# Side chains at a nanobody–toxin interface

The target is a RelE/ParE family toxin from a type II toxin-antitoxin system of Cyanophyceae. The site combines strands, helices and loops, and the binder is a 119-residue nanobody.

Target sequence: MSYSLSFEPESITDLDNLTQSVRVRILNKIEWLRSNSAQISHLPLTANWSGFYKLRVGNYRVIYEFDLDLQIVIIIRVGHRSEIY

Starting nanobody: QVQLQESGGGLVQPGGSLRLSCAASGFTISNYHMYWVRQAPEKGLEWVSTIRRHTGSTYYKDSVKGRFTVSRDNAKNTLYLQMNSLKPEDAAQYYCATLQLYNGGYAYRGQGTQVTVSS

Predicted complex (target, then binder):
């Protein structure tokens, strides 16, 4: 099953501020997330980010929502692990 | 089949008001973040407003804050944009949209409705 993918405006700005090589790697992993969302264990966040999930890409993190019933993935923020939380 | 149909545009004087509607079919709007975007002649699409899925939290471009209000009526599956204190720079084709793509487009948007502001 394939999920629909969308991006919040802030995540687009986040991606645009990265170098091209980092951006391409993160976008590839986001596509992997979309394609495999039904089969993977999603990593939940807590506290201020309760209800959201993280995807690890090297030293970078992607914060996202997903909904199993609606089959959607929504990219919320992207950034270096030291700065994004 | 997913459809979005905007209406309510028209000609208004500066300082006037309009209420735009976006009737949705083929999906439930409260399950998706919904957007109002606009395009003036010879310009790209400009984000105007967001209403978040489920919670209904609202967000606005700085230049329209306090003047525009996005809302939805889940029973009618319809999105609204109340536009007050309209300025000439607000003149544009207005679209409702969902599923924002990385490249700045949207997977679904309607045909748009024209807002014209003239003295």
């Amino acid at each position: 099953m394939s999920y629909s993918l969308s991006f919040e405006p802030e995540s687009i700005t986040d991606l645009d501020n990265l170098t091209q090589s980092v951006r391409v790697r993160i976008l590839n992993k986001i596509e992997w997330l979309r394609s495999n969302s039904a089969q993977i264990s999603h990593l939940p966040l807590t506290a201020n980010w309760s209800g959201f999930y993280k995807l690890r890409v090297g030293n970078y993190r992607v914060i996202y929502e997903f909904d199993l019933d609606l089959q959607i993935v929504i990219i919320i923020r992207v950034g270096h692990r030291s700065e994004i939380y | 089949q997913v459809q979005l149909q905007e209406s309510g545009g028209g000609l208004v004087q500066p300082g006037g008001s309009l209420r735009l509607s976006c009737a949705a079919s083929g999906f439930t709007i409260s399950n998706y973040h919904m957007y109002w975007v606009r395009q003036a002649p010879e310009k790209g699409l400009e984000w105007v407003s967001t209403i978040r899925r489920h919670t209904g939290s609202t967000y606005y471009k700085d230049s329209v804050k306090g003047r525009f209000t996005v809302s939805r009526d889940n029973a009618k599956n319809t999105l609204y944009l109340q536009m007050n204190s309209l300025k000439p720079e607000d003149a544009a084709q207005y679209y409702c949209a969902t599923l924002q793509l990385y490249n700045g487009g949207y997977a679904y948007r309607g045909q748009g409705t024209q807002v014209t502001v003239s003295s």

All structures and binding effects here are computed, not measured. Each mutant is ranked against the parent sequence, meaning the best design so far. Residues are numbered sequentially along each chain, not by an antibody scheme.

## The CDR1 and CDR2 contacts

Binder Asn31 rests against target Leu70, and binder Arg53 forms salt bridges with target Glu65 and Asp67. Is the Asn31Ile/Arg53Val mutant expected to bind worse than the starting nanobody?

Prediction: Yes, it is worse, and the parent sequence stays. No reliable binding pose emerges. Valine cannot form arginine's salt bridges, a plausible cause, though either substitution could contribute.

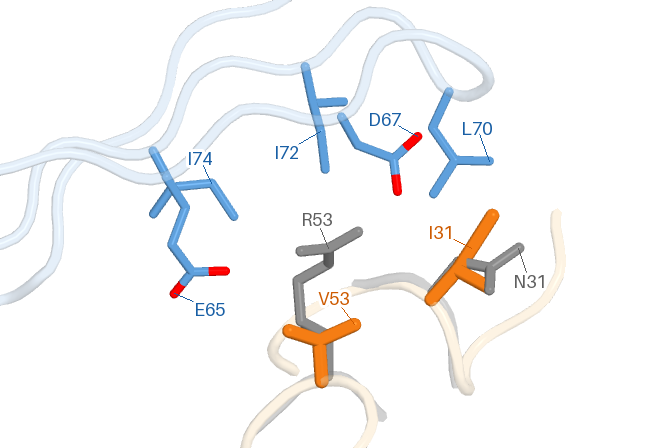
Asn31Ile and Arg53Val laid onto the parent's pose near target Glu65, Asp67 and Leu70, with old side chains gray, new ones orange and target residues blue. The close-ups each come from a single predicted structure, whose polar contacts are dashed; the text follows the consensus of the predictions, so the two can differ.

## The CDR3 contacts

Binder Tyr102 lies against target Phe7, Ile12, Leu15 and Leu27 and hydrogen-bonds to Asp16. Should Tyr102Trp be considered a downgrade?

Prediction: Yes, a downgrade. The mutant cannot be placed with confidence, so its contacts offer no explanation. Tryptophan is bulkier and lacks tyrosine's hydroxyl, and either difference may matter.

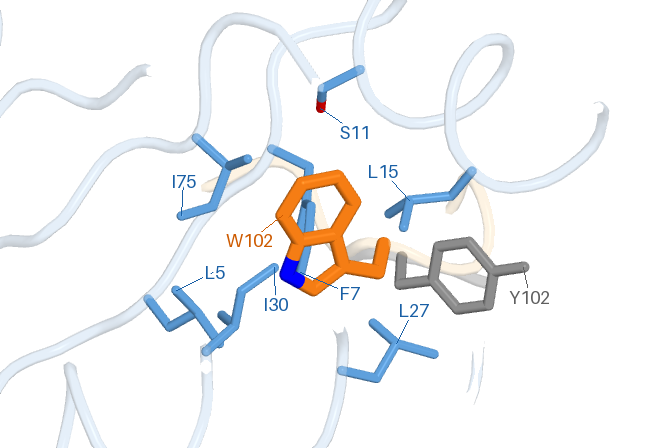
Tyr102Trp laid onto the parent's pose near target Phe7, Leu15 and Leu27.

Binder Gln100 makes a backbone-to-backbone hydrogen bond with target Phe7 and touches Pro9 and Ile12. Does the Gln100Leu mutant bind more tightly in the model?

Prediction: Yes, far more tightly, and it becomes the parent sequence. Leu100 keeps those contacts and also packs against target Phe7. This nonpolar patch probably suits a hydrocarbon side chain better than an amide, which is costly to remove from water.

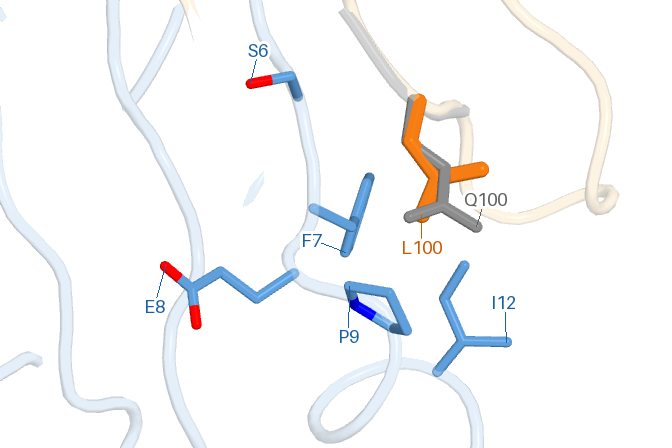
Gln100Leu beside target Phe7, Pro9 and Ile12.

## The acidic and nonpolar patches

Binder Tyr35 only grazes target Phe7 and Pro9, while binder Arg53 bridges target Glu65 and Asp67 and touches Ile74. Assume Tyr35Glu and Arg53Tyr are introduced. Is binding predicted to drop?

Prediction: Yes, sharply, and no dependable pose is found. Removing a positive charge and adding a negative one probably works against this acidic site, but the two effects cannot be separated.

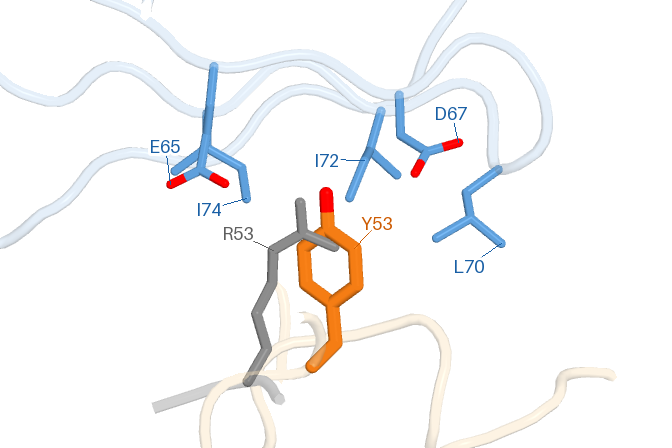
Arg53Tyr beside target Glu65, Asp67 and Ile74.

Binder Leu99 contacts target Ser6 and Ile72, and binder Tyr102 spans the target's nonpolar patch and Asp16. A colleague expects the Leu99Gly/Tyr102Ile mutant to bind more poorly. Does the computation agree?

Prediction: Yes, far more poorly, with the pose left uncertain. Glycine has no side chain to pack, and isoleucine lacks tyrosine's ring and hydroxyl, so both positions may lose contact.

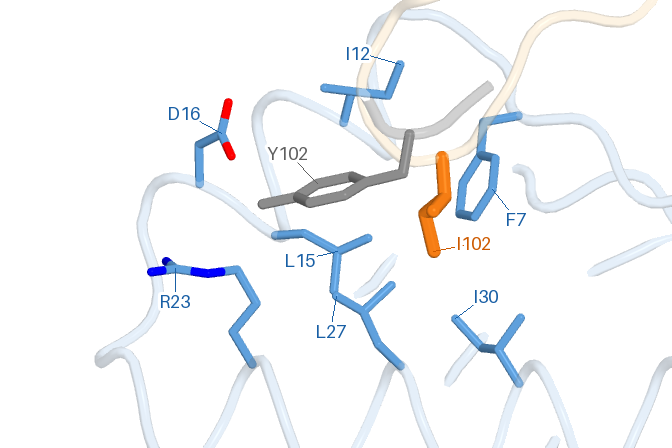
Tyr102Ile laid onto the parent's pose near target Phe7, Ile12, Leu15, Asp16 and Leu27.

Binder His33 hydrogen-bonds to target Glu8, and binder Arg53 pairs with target Glu65 and Asp67. Are His33Glu and Arg53Phe together likely to hurt the interaction?

Prediction: Yes, they likely hurt it badly. No convincing complex is modelled. Glutamate could repel target Glu8, and phenylalanine cannot form salt bridges, although neither substitution is tested alone.

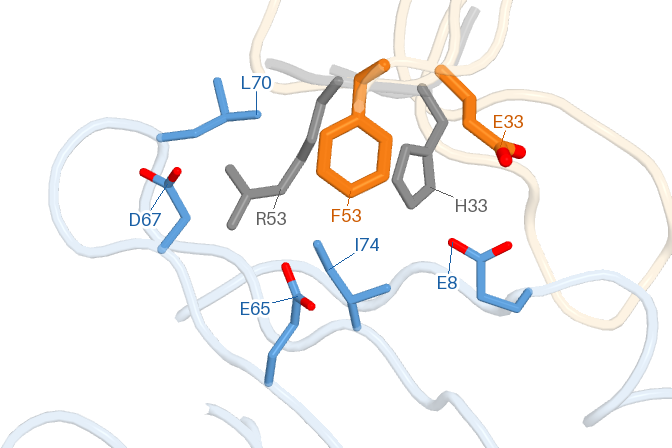
His33Glu and Arg53Phe near target Glu8, Glu65 and Asp67.

## Around the target's first strand and neighbouring helices

Binder Leu100 covers target Phe7, Pro9 and Ile12. Is the Leu100Tyr mutant computed to bind worse than the parent sequence?

Prediction: Yes, much worse. Tyr100 retains the backbone bond to target Phe7 and the packing against Phe7 and Pro9, and adds a backbone hydrogen bond with Ser6, but it loses Ile12. The rigid ring apparently fits this patch less well than leucine.

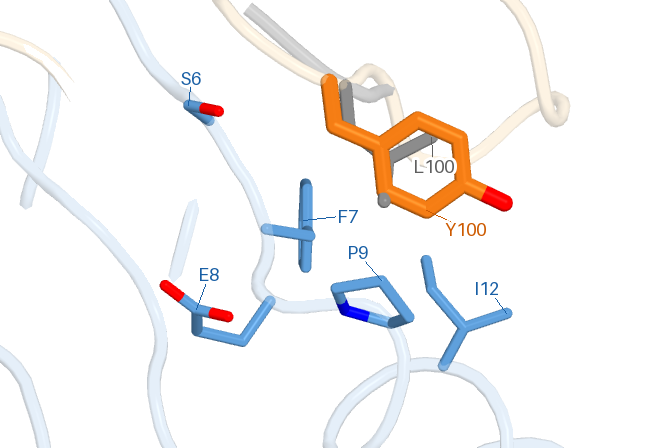
Leu100Tyr beside target Ser6, Phe7, Pro9 and Ile12.

Binder Arg52 forms salt bridges with target Glu8 and Glu65, while binder Leu100 sits on target Phe7, Pro9 and Ile12. Would Arg52Glu with Leu100Ile count as a downgrade?

Prediction: Yes, a large one, without a trustworthy pose. Charge reversal beside two glutamates probably causes repulsion. Isoleucine, which branches nearer the backbone than leucine, may add a packing cost.

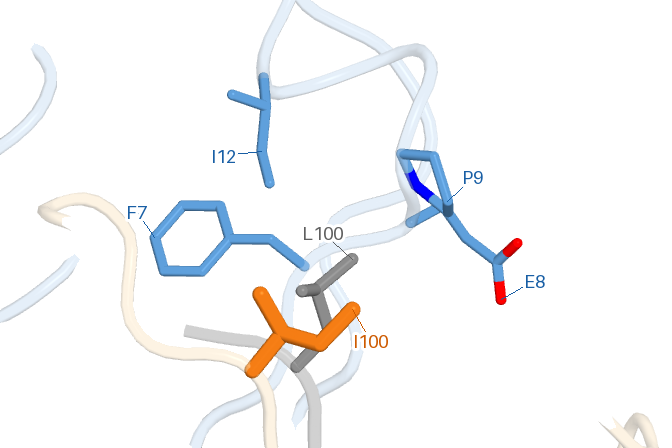
Leu100Ile beside target Phe7, Pro9 and Ile12.

Leu99Gly, now alone, removes the binder side chain that meets target Ser6 and Ile72. Is this mutant expected to bind more tightly?

Prediction: No, binding is far weaker. Gly99 only brushes target Ser6 and no longer reaches Ile72. Lost packing and a more flexible CDR3 are both plausible causes, and the damage needs no accompanying change at binder position 102.

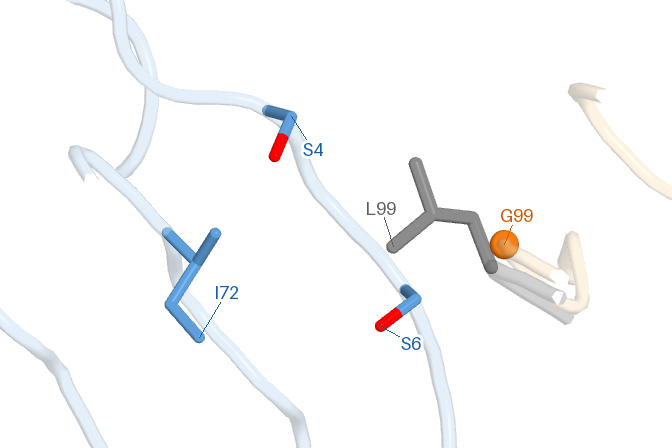
Leu99Gly near target Ser4, Ser6 and Ile72.

In the parent carrying Leu100, binder Tyr102 still touches target Phe7, Ile12, Leu15 and Leu27 and hydrogen-bonds to Asp16. Suppose Tyr102Trp is made here. Is binding predicted to drop?

Prediction: Yes, steeply. Trp102 keeps the nonpolar contacts and lies against target Asp16 and Arg23, but the hydrogen bond disappears. Touching more residues seemingly does not make up for a well-placed hydroxyl.

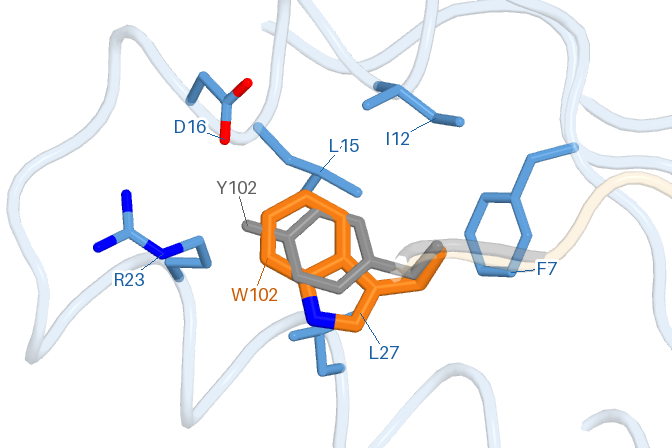
Tyr102Trp among target Phe7, Ile12, Leu15, Asp16, Arg23 and Leu27.

Binder Arg52 pairs with target Glu8 and Glu65, and binder Leu100 covers the patch around target Pro9. Is it true, as a colleague thinks, that Arg52Lys with Leu100Ala weakens modelled binding?

Prediction: Yes, greatly, and the pose is unresolved. Lysine preserves the charge but not arginine's hydrogen-bonding geometry, while alanine is probably too short to span the patch. Either could be responsible.

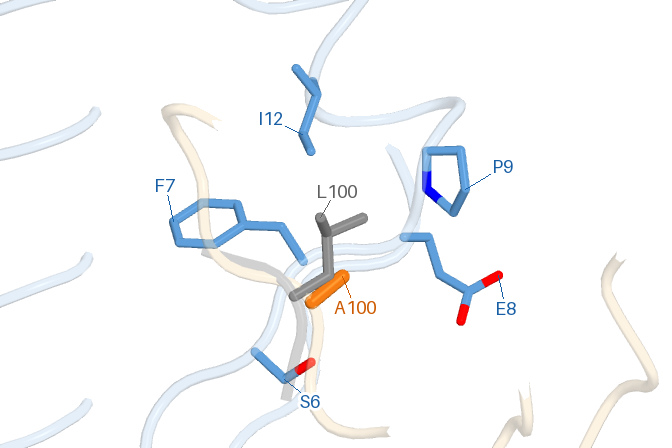
Leu100Ala beside target Phe7, Pro9 and Ile12.

## CDR1 against the target's sheet

Binder Asn31 touches target Leu70, and binder His33 hydrogen-bonds to target Glu8. Are Asn31Asp and His33Tyr together likely to hurt the interaction?

Prediction: No, they should help greatly, and both join Leu100 in the parent sequence. Asp31 still touches target Leu70. Tyr33 lies across target Glu8, Glu65, Ile74 and Ile76 and hydrogen-bonds to Glu65.

Nearby, binder Tyr32 gains contact with target Leu70, and binder Tyr35 gains a hydrogen bond to target Glu8. Binder Arg52 loses its bridge to target Glu8, and binder Arg53 leaves target Ile74. Broader packing at position 33 may explain the gain, but neither substitution can be credited alone.

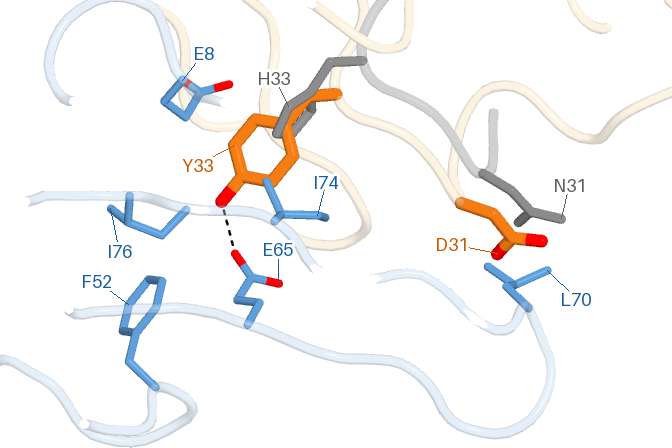
Asn31Asp and His33Tyr near target Glu8, Glu65, Leu70, Ile74 and Ile76.

Tyr33Met replaces the binder ring that now meets target Glu8, Glu65, Ile74 and Ile76. Is this mutant expected to bind worse?

Prediction: No, it is about equivalent, and the parent keeps Tyr33. Met33 contacts target Glu8 and Ile74 without hydrogen-bonding to Glu65. That bond therefore seems dispensable when a sizeable, largely nonpolar side chain occupies the position.

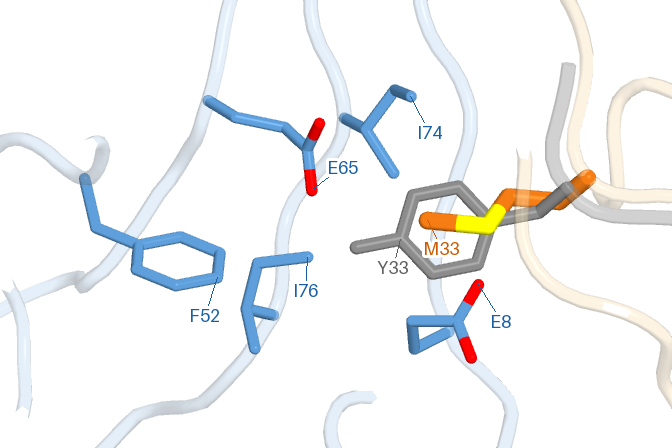
Tyr33Met near target Glu8, Glu65, Ile74 and Ile76.

## CDR3 packing and the CDR2 salt bridges

Binder Leu100 still rests on target Phe7, Pro9 and Ile12. Should Leu100Thr be regarded as a downgrade?

Prediction: Yes, a severe one. Thr100 keeps its backbone bond and packing with target Phe7 and gains a backbone hydrogen bond with Ser6, but loses Pro9 and Ile12. Binder Leu99 also leaves target Ser6, while binder Arg53 regains target Ile74. Threonine is probably too small and polar to cover the patch.

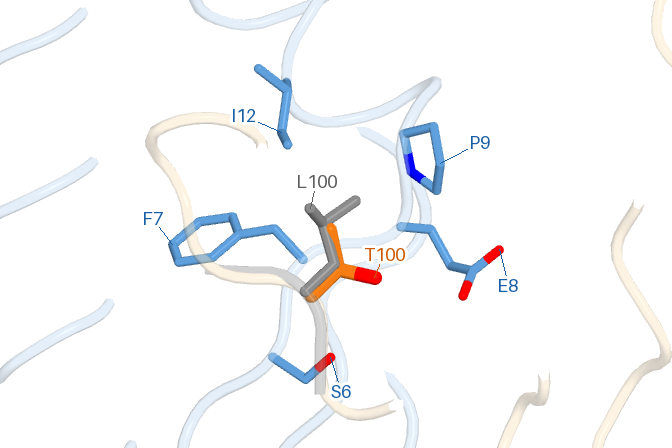
Leu100Thr beside target Ser6, Phe7, Pro9 and Ile12.

Binder Arg52 now leans on target Phe52 and bridges to Glu65, while binder Leu100 holds its nonpolar contacts. Does the Arg52Gly/Leu100Ala mutant bind more tightly in the model?

Prediction: No, binding is much weaker. Gly52 makes no persistent contact, Ala100 retains only the backbone bond to target Phe7, and the binder's framework Trp47 loses target Pro9. Both truncations plausibly contribute, in unknown proportions.

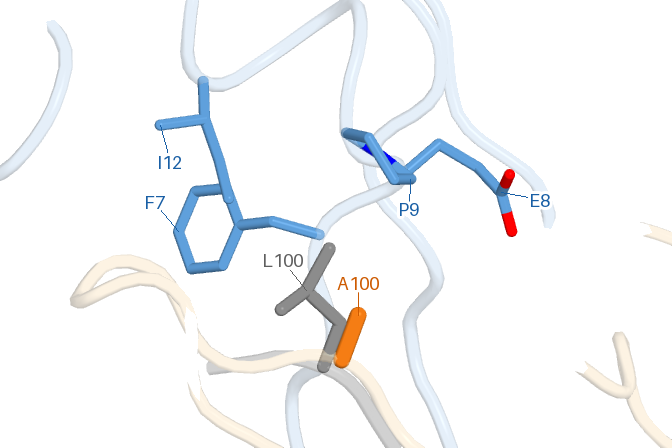
Leu100Ala near target Phe7, Glu8, Pro9 and Ile12.

Binder Arg53 engages both Glu65 and Asp67 of the target. Is Arg53Lys likely to hurt the interaction?

Prediction: Yes, it likely hurts it a great deal. Lys53 bridges to target Glu65 and touches Ile74, but misses Asp67. Binder Leu100 gains a backbone hydrogen bond with target Ser6, and binder Tyr33 loses target Ile76. Arginine's broad guanidinium group probably spans the two carboxylates in a way that lysine's single amine cannot.

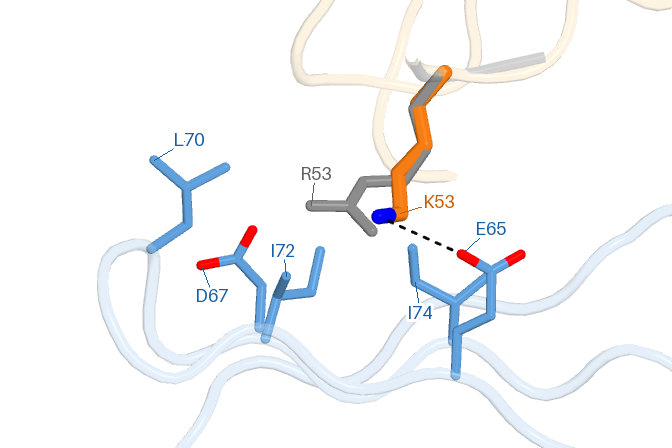
Arg53Lys beside target Glu65, Asp67 and Ile74.

## The whole interface

The top-ranked design carries Asn31Asp, His33Tyr and Gln100Leu, and is predicted to bind far better than the starting nanobody.

Final sequence: QVQLQESGGGLVQPGGSLRLSCAASGFTISDYYMYWVRQAPEKGLEWVSTIRRHTGSTYYKDSVKGRFTVSRDNAKNTLYLQMNSLKPEDAAQYYCATLLLYNGGYAYRGQGTQVTVSS

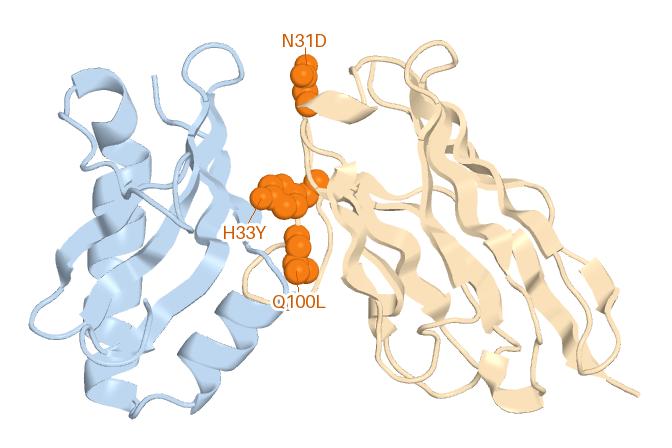
The final complex, with the target pale blue, the binder pale orange and side chains that differ from the start as orange spheres.

In CDR3, the predictions favor closely fitted packing: Leu99 against target Ser6, Leu100 across target Phe7, Pro9 and Ile12, and Tyr102 on the nonpolar helical surface with a hydrogen bond to target Asp16. They disfavor glycine at binder position 99, glutamine, threonine or tyrosine at 100, and tryptophan at 102.

In CDR1, they favor Asp31 together with Tyr33, with methionine serving about equally at 33. In CDR2, they favor Arg53 facing target Glu65 and Asp67, where even lysine falls well short. Binder Arg52 also appears worth keeping, though it changes only in double mutants. With the same caveat, the predictions argue against glutamate at binder positions 33, 35 and 52, close to the target's own acidic residues.